Engineer: Which surface of the target does the binder cover?

Analyst: A mostly helical face of an anti-sigma factor antagonist from Chloroflexota, where hydrophobic side chains lie among polar and charged ones. Every structure and outcome here is a computer prediction, and none is measured.

Engineer: The target sequence is: MAAANIVVNVRQISTKVGIIDIQGEVSASAEKALMDAYAQIGIASTRVIILNFTQMGYMNSSGIGLLVTLLIRVNRQKQHLQAYGLSEHYQQIFKLTRLSDVIHLYATEQDALQVAHTL

The starting nanobody, numbered sequentially along its chain, is: EVQLVESGGGTVQPGGSLRLSCEVSGTNFDDDIHGWDRQAPGKQRELVATIIRGDITFYADSVKGRFAISRDKDKNTVYLEMNNLKPEDTAVYYCDVLDVGTRGPGGRYSWGQGTQVTVSS

Computed backbone of the complex, before any changes:
Amino acid sequence: MAAANIVVNVRQISTKVGIIDIQGEVSASAEKALMDAYAQIGIASTRVIILNFTQMGYMNSSGIGLLVTLLIRVNRQKQHLQAYGLSEHYQQIFKLTRLSDVIHLYATEQDALQVAHTL
Amino acid sequence: EVQLVESGGGTVQPGGSLRLSCEVSGTNFDDDIHGWDRQAPGKQRELVATIIRGDITFYADSVKGRFAISRDKDKNTVYLEMNNLKPEDTAVYYCDVLDVGTRGPGGRYSWGQGTQVTVSS
């Protein structure tokens, strides 16, 4: 099986909040895994999707493009996209591109969940 | 208020080219995420190209190498150059923006009324 170098796991925390755990590489080859995870978690009642990057080893420009695609889908559905676990390198990329203004970054899962419950 | 006005659609033969334009107002143009979506009859809406701060671009695999997104900040205009058009590119094309500068989580997403592109033999 020609597989992406990514493993994605879905955790439905509540009817309104879900987490997508990301291991490995976020690149163009990750599209099916990431979008399938969103489809699994992004039911009509889900309001917040949280991306967990703590075990992400690498993201390239095509991977950033996948996140932008996901972001647009999330916003079209009136949902919110959050993230945690990005290294400082990727946090700086998100800041310089203004992605951190629309994908809000948190230090930990607990921090992201605290905000998610207010949305 | 954010307004997006698309133009440049039309009918073209397979292999032909079109250039779509989108005038954007009501945002801080340079900082926002701009894109082009399309929707063909009976299909889900597909994001085909995006451009973000720093003029960094991304494309769907279905259009990569054939479509080019760009923008002109002096004219507040986003463009989509479409080359080597195929019948499967037939769709209503929407210009969209995710306004990053004024909102809490998620930003404000807006899109225009769309412009029809038809590729027919």
């Amino acid at each position: 099986m020609a597989a992406a170098n990514i493993v994605v796991n879905v955790r439905q925390i509540s009817t309104k909040v879900g987490i997508i755990d990301i291991q490995g590489e976020v690149s163009a080859s990750a599209e099916k895994a990431l979008m399938d995870a969103y489809a699994q978690i992004g039911i009509a009642s889900t309001r917040v999707i949280i991306l967990n990057f703590t075990q992400m080893g690498y993201m390239n420009s095509s991977g950033i493009g996948l996140l932008v695609t996901l972001l647009i889908r999330v916003n079209r559905q009136k949902q919110h996209l959050q993230a945690y676990g990005l290294s400082e390198h990727y946090q700086q990329i998100f800041k310089l591109t203004r992605l951190s203004d629309v994908i809000h970054l948190y230090a930990t899962e607990q921090d992201a969940l605290q905000v998610a419950h207010t949305l | 208020e954010v307004q997006l006005v698309e133009s440049g659609g039309g009918t073209v033969q397979p292999g032909g080219s079109l250039r779509l334009s989108c005038e954007v107002s009501g945002t801080n143009f340079d900082d926002d995420i701009h894109g082009w979506d399309r929707q063909a009859p009976g299909k889900q809406r597909e994001l085909v190209a995006t451009i973000i701060r720093g003029d960094i671009t991304f494309y769907a695999d279905s259009v990569k190498g054939r479509f080019a997104i760009s923008r002109d900040k002096d004219k507040n205009t986003v463009y989509l150059e479409m080359n080597n058009l195929k019948p499967e590119d037939t769709a209503v094309y929407y210009c969209d923006v995710l306004d990053v500068g004024t909102r809490g989580p998620g930003g404000r997403y807006s899109w225009g009324q769309g412009t029809q592109v038809t590729v027919s033999s």

How do they meet?

Analyst: The binder's CDR2 lies across target Ile64, Gly65, Val68 and Thr97, while CDR3 covers Leu71, Ile72, Asn75 and Val102. Binder Asp31 and Asp37 form salt bridges with target Arg98 and Arg76, respectively.

Engineer: What does L98E+G106N+G107W do in CDR3?

Analyst: By the model, it is far less likely to bind. Binder Leu98 normally rests against target Leu71, Ile72, Asn75 and Val102, which both glycines at most graze. The variant has no reliable pose. Burying a charge there could be costly, though the mutations cannot be separated.

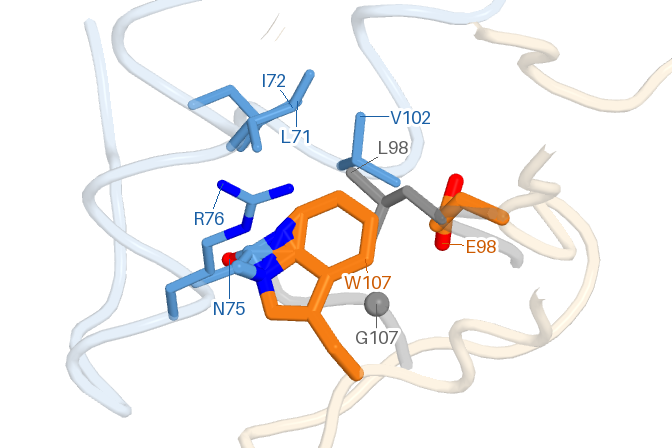
L98E and G107W near target Leu71, Ile72 and Val102, with old side chains gray, new ones orange and target residues blue. Throughout, dashed lines are the polar contacts of just the one model drawn; the text follows the consensus of the predictions, so the two can differ.

Engineer: And D31Y+T50Y+G106L?

Analyst: Predicted binding becomes far less likely, with no dependable placement. The mutations remove the CDR1 carboxylate that pairs with target Arg98 and put a large ring where binder Thr50 meets target Val68. Either might hurt, as might filling out Gly106.

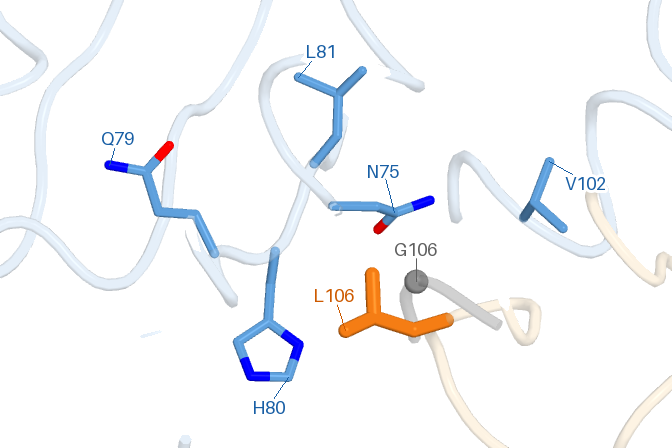
G106L near target Asn75, His80 and Val102.

Engineer: How about L98Y+V100F+G104L?

Analyst: The model finds it far less likely to bind and cannot settle on a pose. Binder Leu98 and Val100 both lean on target Val102, so aromatic replacements may crowd that spot. Gly104 has no stable contact to lose.

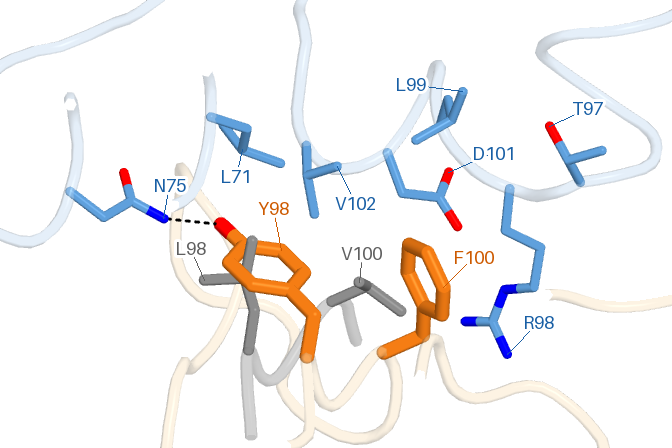
L98Y and V100F near target Leu71, Arg98 and Val102.

Engineer: What happens with F58T+L98D+P105L?

Analyst: It is far less likely to bind, by the model, and its position is uncertain. It gives up the CDR2 ring covering target Ile64 and Gly65, charges the hydrophobic position 98, and replaces the proline touching target Leu119.

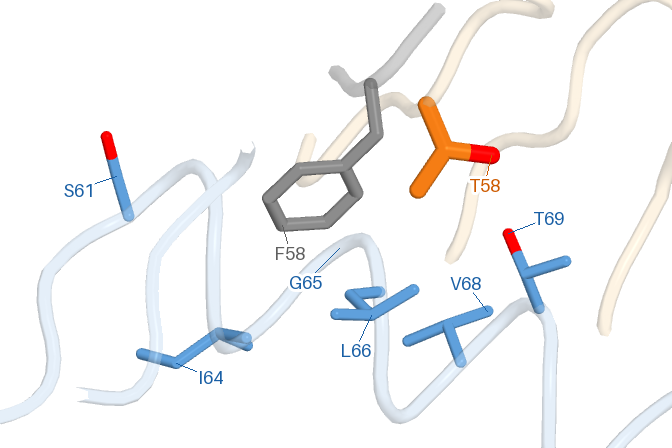
F58T near target Ile64 and Gly65.

Engineer: What about F58Y+G104I?

Analyst: Binding is less likely in the prediction. Binder Tyr58 fails to keep the phenylalanine's hold on target Ile64 and Gly65, perhaps because its hydroxyl fits poorly. Ile104 finds no lasting partner. Binder Leu98 also loses target Ile72, although Pro105 gains target His80.

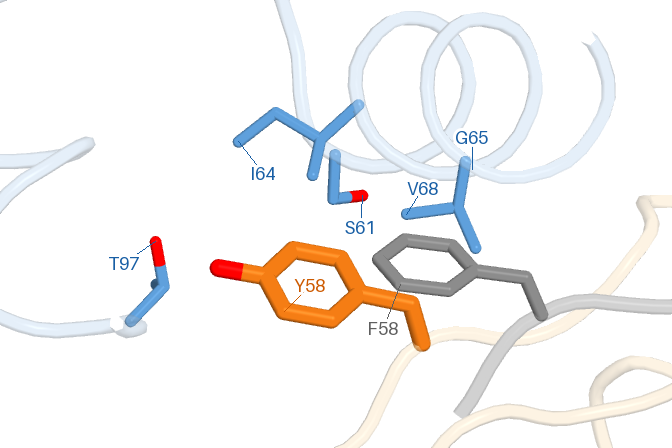
F58Y near target Ile64, Gly65 and Val68.

Engineer: How does V100I+Y109W fare?

Analyst: The model rates it far less likely to bind. Binder Val100 fits against target Arg98 and Val102, while Tyr109 lies on target Ile72, Asn75 and Arg76, hydrogen bonding to the arginine. With both enlarged, no trustworthy pose emerges, suggesting limited room at one or both.

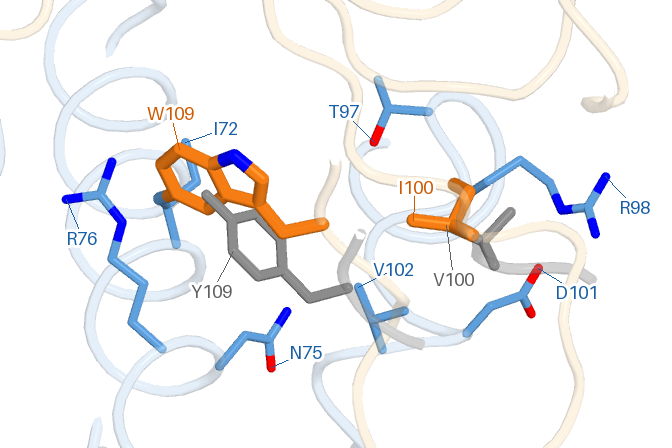
V100I and Y109W near target Ile72, Arg76 and Val102.

Engineer: And F58E+G104S+P105F?

Analyst: That is less likely to bind, by the model. Binder Glu58 keeps target Gly65 but loses Ile64 and sits near the like charge of Glu31. Ser104 stays unengaged. Phe105 adds target His80 and His104, and Ile56 picks up Ile64, but binder Arg53, Leu98 and Tyr109 all lose packing. The gains apparently don't compensate.

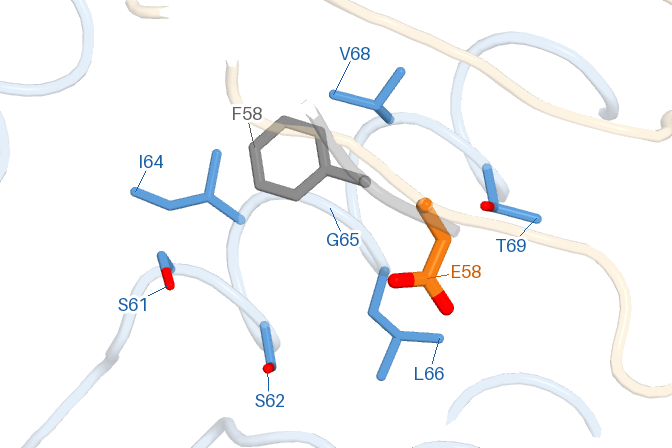
F58E near target Ile64 and Gly65.

Engineer: What does D31S+I56V give?

Analyst: A design predicted to be far less likely to bind, with no convincing pose. Serine cannot replace binder Asp31's salt bridge to target Arg98. Since binder Ile56 only brushes target Thr97, the lost charge is the likelier cause.

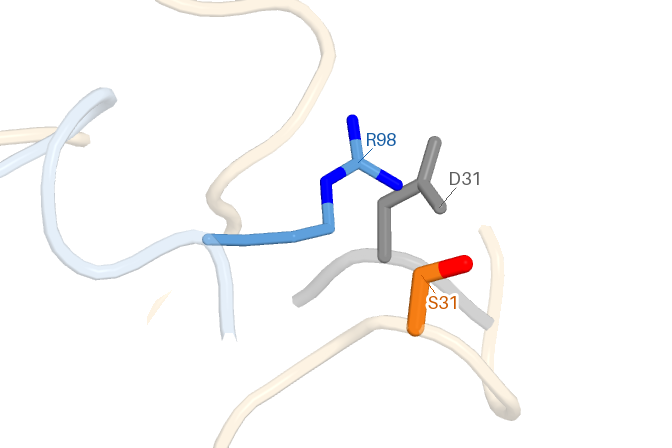
D31S near target Arg98.

Engineer: What about R53P+P105G+G106P?

Analyst: Modelled binding is far less likely, and the pose is unresolved. Binder Arg53 hydrogen bonds to the backbone of target Leu96 and lies along Thr97 and Arg98. Proline has no donor for that bond, and the other mutations also change how CDR3 can bend.

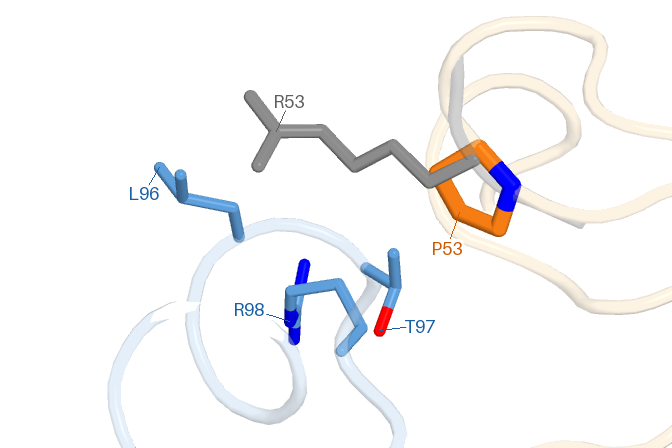
R53P, laid onto the earlier design's pose, near target Leu96, Thr97 and Arg98.

Engineer: And P105G+G106P+Y109I?

Analyst: By the model, it is less likely to bind. Binder Ile109 retains target Asn75 but loses Ile72 and Arg76, and Leu98 slips off Ile72 and Val102. Gly105 gives up target Leu119, while Pro106 meets His80 and Gly107 forms a backbone hydrogen bond with Asn75. This round keeps a pose despite sharing two mutations with the previous one, which casts suspicion on R53P.

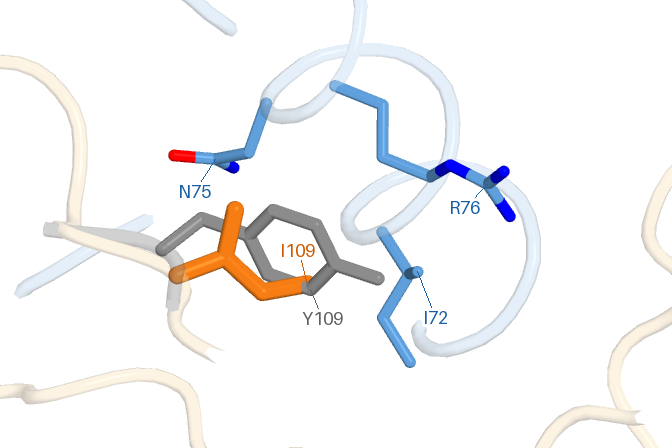
Y109I near target Ile72, Asn75 and Arg76.

Engineer: How does D96E+D99Q do?

Analyst: It is more likely to bind, by the model, and replaces the starting design as the current lead. The contacts explain little: binder positions 96 and 99 only skim target Ile72 and Val102 before and after, though Pro105 gains target His80. Removing a negative charge may help near target Asp101, but that is conjecture.

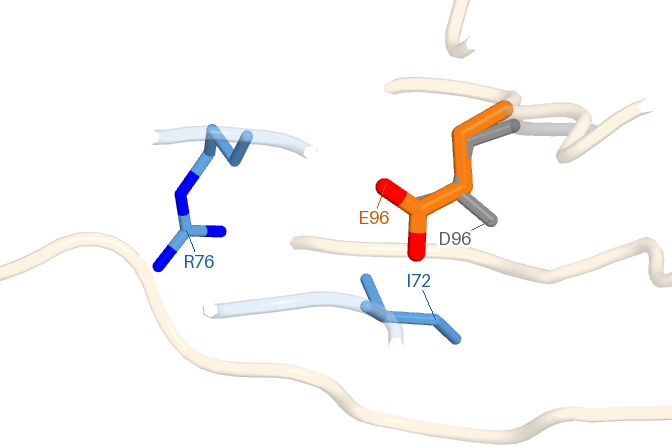
D96E near target Ile72 and Arg76.

Engineer: On that lead, what does R53L+G101Q do?

Analyst: The prediction makes binding far less likely. Binder Leu53 still touches target Arg98 but loses Thr97 and the hydrogen bond to Leu96. Binder Gln101 also loses the backbone hydrogen bond that glycine makes to target Asp101. Either loss could matter.

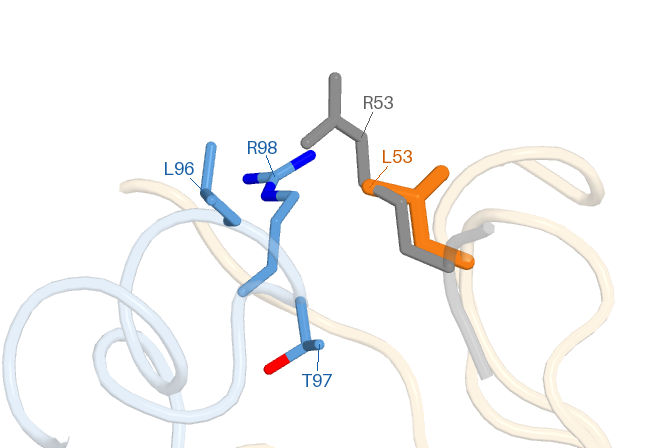
R53L near target Leu96, Thr97 and Arg98.

Engineer: And G101K+G106S+Y109W?

Analyst: Far less likely to bind, according to the model. Binder Lys101 forfeits the bond to target Asp101 and only grazes Arg98. Trp109 holds target Arg76 but not Asn75, and Leu98 loses target Val102. New hydrogen bonds from binder Ser106 and Pro105's backbone to target His80 and His104 seem insufficient.

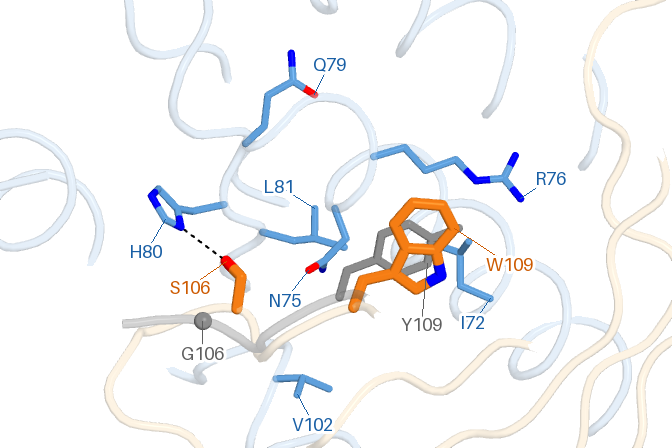
Y109W and G106S near target Asn75, Arg76 and His80.

Engineer: What about N28T+E96D+P105G?

Analyst: It is about as likely to bind as the current lead, by the model, so the lead stays. The restored binder Asp96 forms a salt bridge with target Arg76. Gly105 trades packing on target His80 and Leu119 for a backbone hydrogen bond to His104, and position 28 has no steady contact either way. Glutamate at 96 therefore looks dispensable.

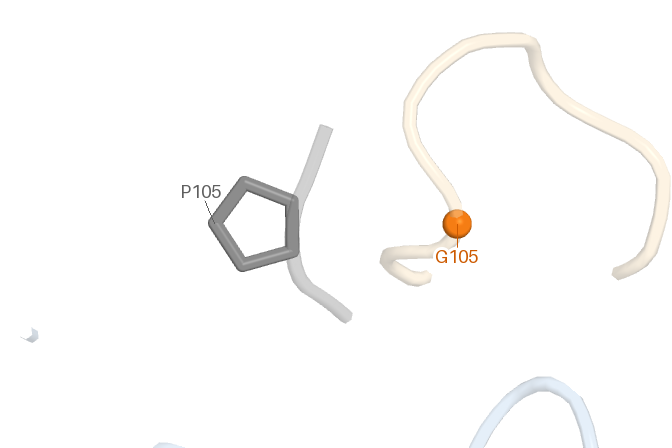
P105G, with the old binder laid onto the new pose and no target residue close enough to draw.

Engineer: How does D31R+Y109S fare?

Analyst: The model makes it far less likely to bind. Binder Arg31 replaces a salt bridge with a charge that should repel target Arg98. Ser109 loses target Arg76 and hardly reaches Asn75. Binder Arg53 also loses its hydrogen bond, and Leu98 and Val100 shed packing, so the disruption spreads.

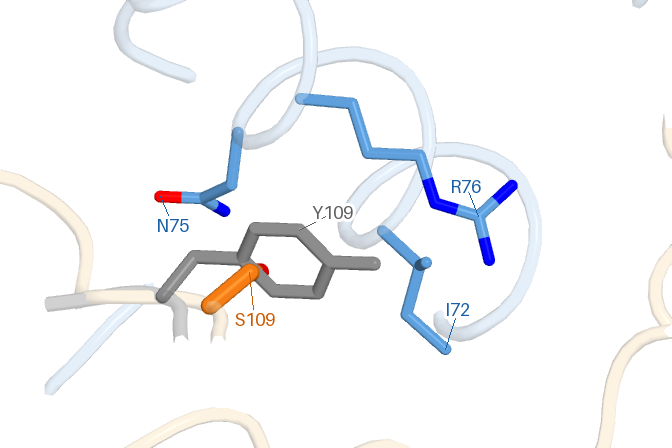
Y109S near target Ile72, Asn75 and Arg76.

Engineer: And I56L+P105G+G107S?

Analyst: Binding is more likely, by the model, and this becomes the current lead. Binder Ser107 nestles against target Val102, which glycine only brushed. Leu56 remains marginal at target Thr97, and Gly105 lets go of His80 and Leu119. The small added side chain at 107 is a plausible contributor, but no variant isolates it.

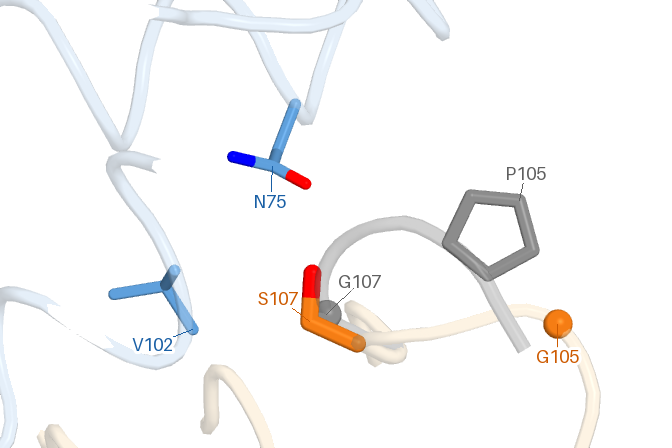
P105G and G107S near target Asn75 and Val102, with the old binder laid onto the new pose.

Engineer: What does F58Y+V100N+Y109R do to that lead?

Analyst: It comes out far less likely to bind, and the model offers no firm pose. Binder Phe58 again acquires a hydroxyl, Val100's hydrophobic contact with target Val102 gives way to an amide, and Tyr109 becomes a positive charge where it used to bond with target Arg76. Any could contribute.

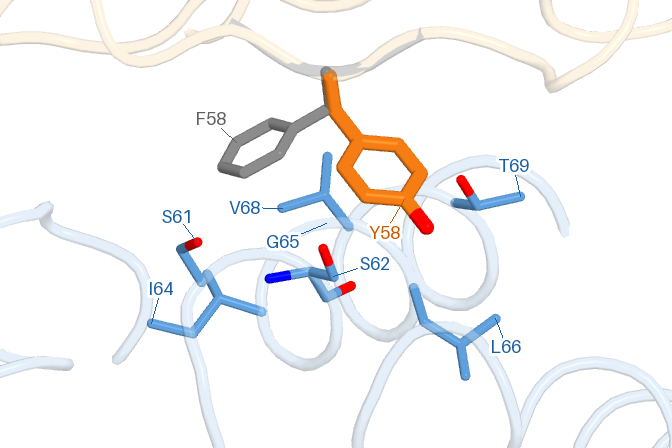
F58Y, laid onto the earlier design's pose, near target Ile64 and Gly65.

Engineer: Which design is best overall?

Analyst: The one carrying I56L+D96E+D99Q+P105G+G107S, which the model finds far more likely to bind than the start. Its interface is confidently predicted, with binder Glu96 now forming a salt bridge to target Arg76.

Its sequence is: EVQLVESGGGTVQPGGSLRLSCEVSGTNFDDDIHGWDRQAPGKQRELVATIIRGDLTFYADSVKGRFAISRDKDKNTVYLEMNNLKPEDTAVYYCEVLQVGTRGGGSRYSWGQGTQVTVSS

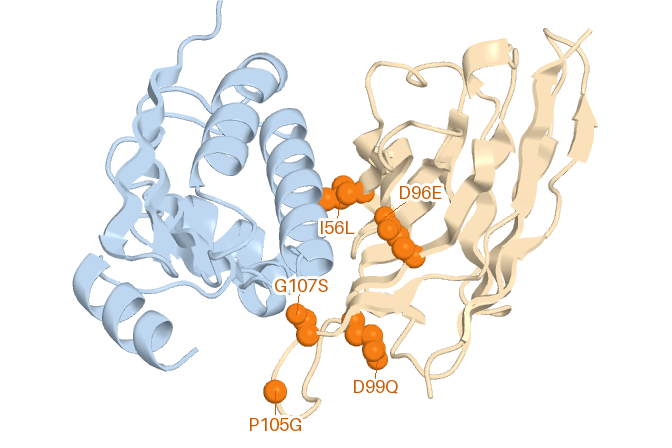
The final complex, with the target pale blue, the binder pale orange and side chains that differ from the start as orange spheres.

Engineer: So what does this target want from a binder?

Analyst: The predictions favor acidic partners for its arginines: binder Asp31 for target Arg98, and Asp37 plus an acid at 96 for target Arg76. They favor compact aliphatic side chains, binder Leu98 and Val100, around target Leu71 and Val102, and Phe58 over target Ile64 and Gly65. Binder Tyr109 supplies both a ring and a hydrogen bond at target Arg76, while Arg53 reaches the backbone of target Leu96. Glycine is worth keeping at binder position 101.

Gains come with modest changes at the margins, including Gln99 and Ser107. The predictions discourage extra bulk or charge at the hydrophobic positions, positive charges facing the target's arginines, and trading central contacts for new ones at its histidines. Because every round combines mutations, these individual preferences remain inferences.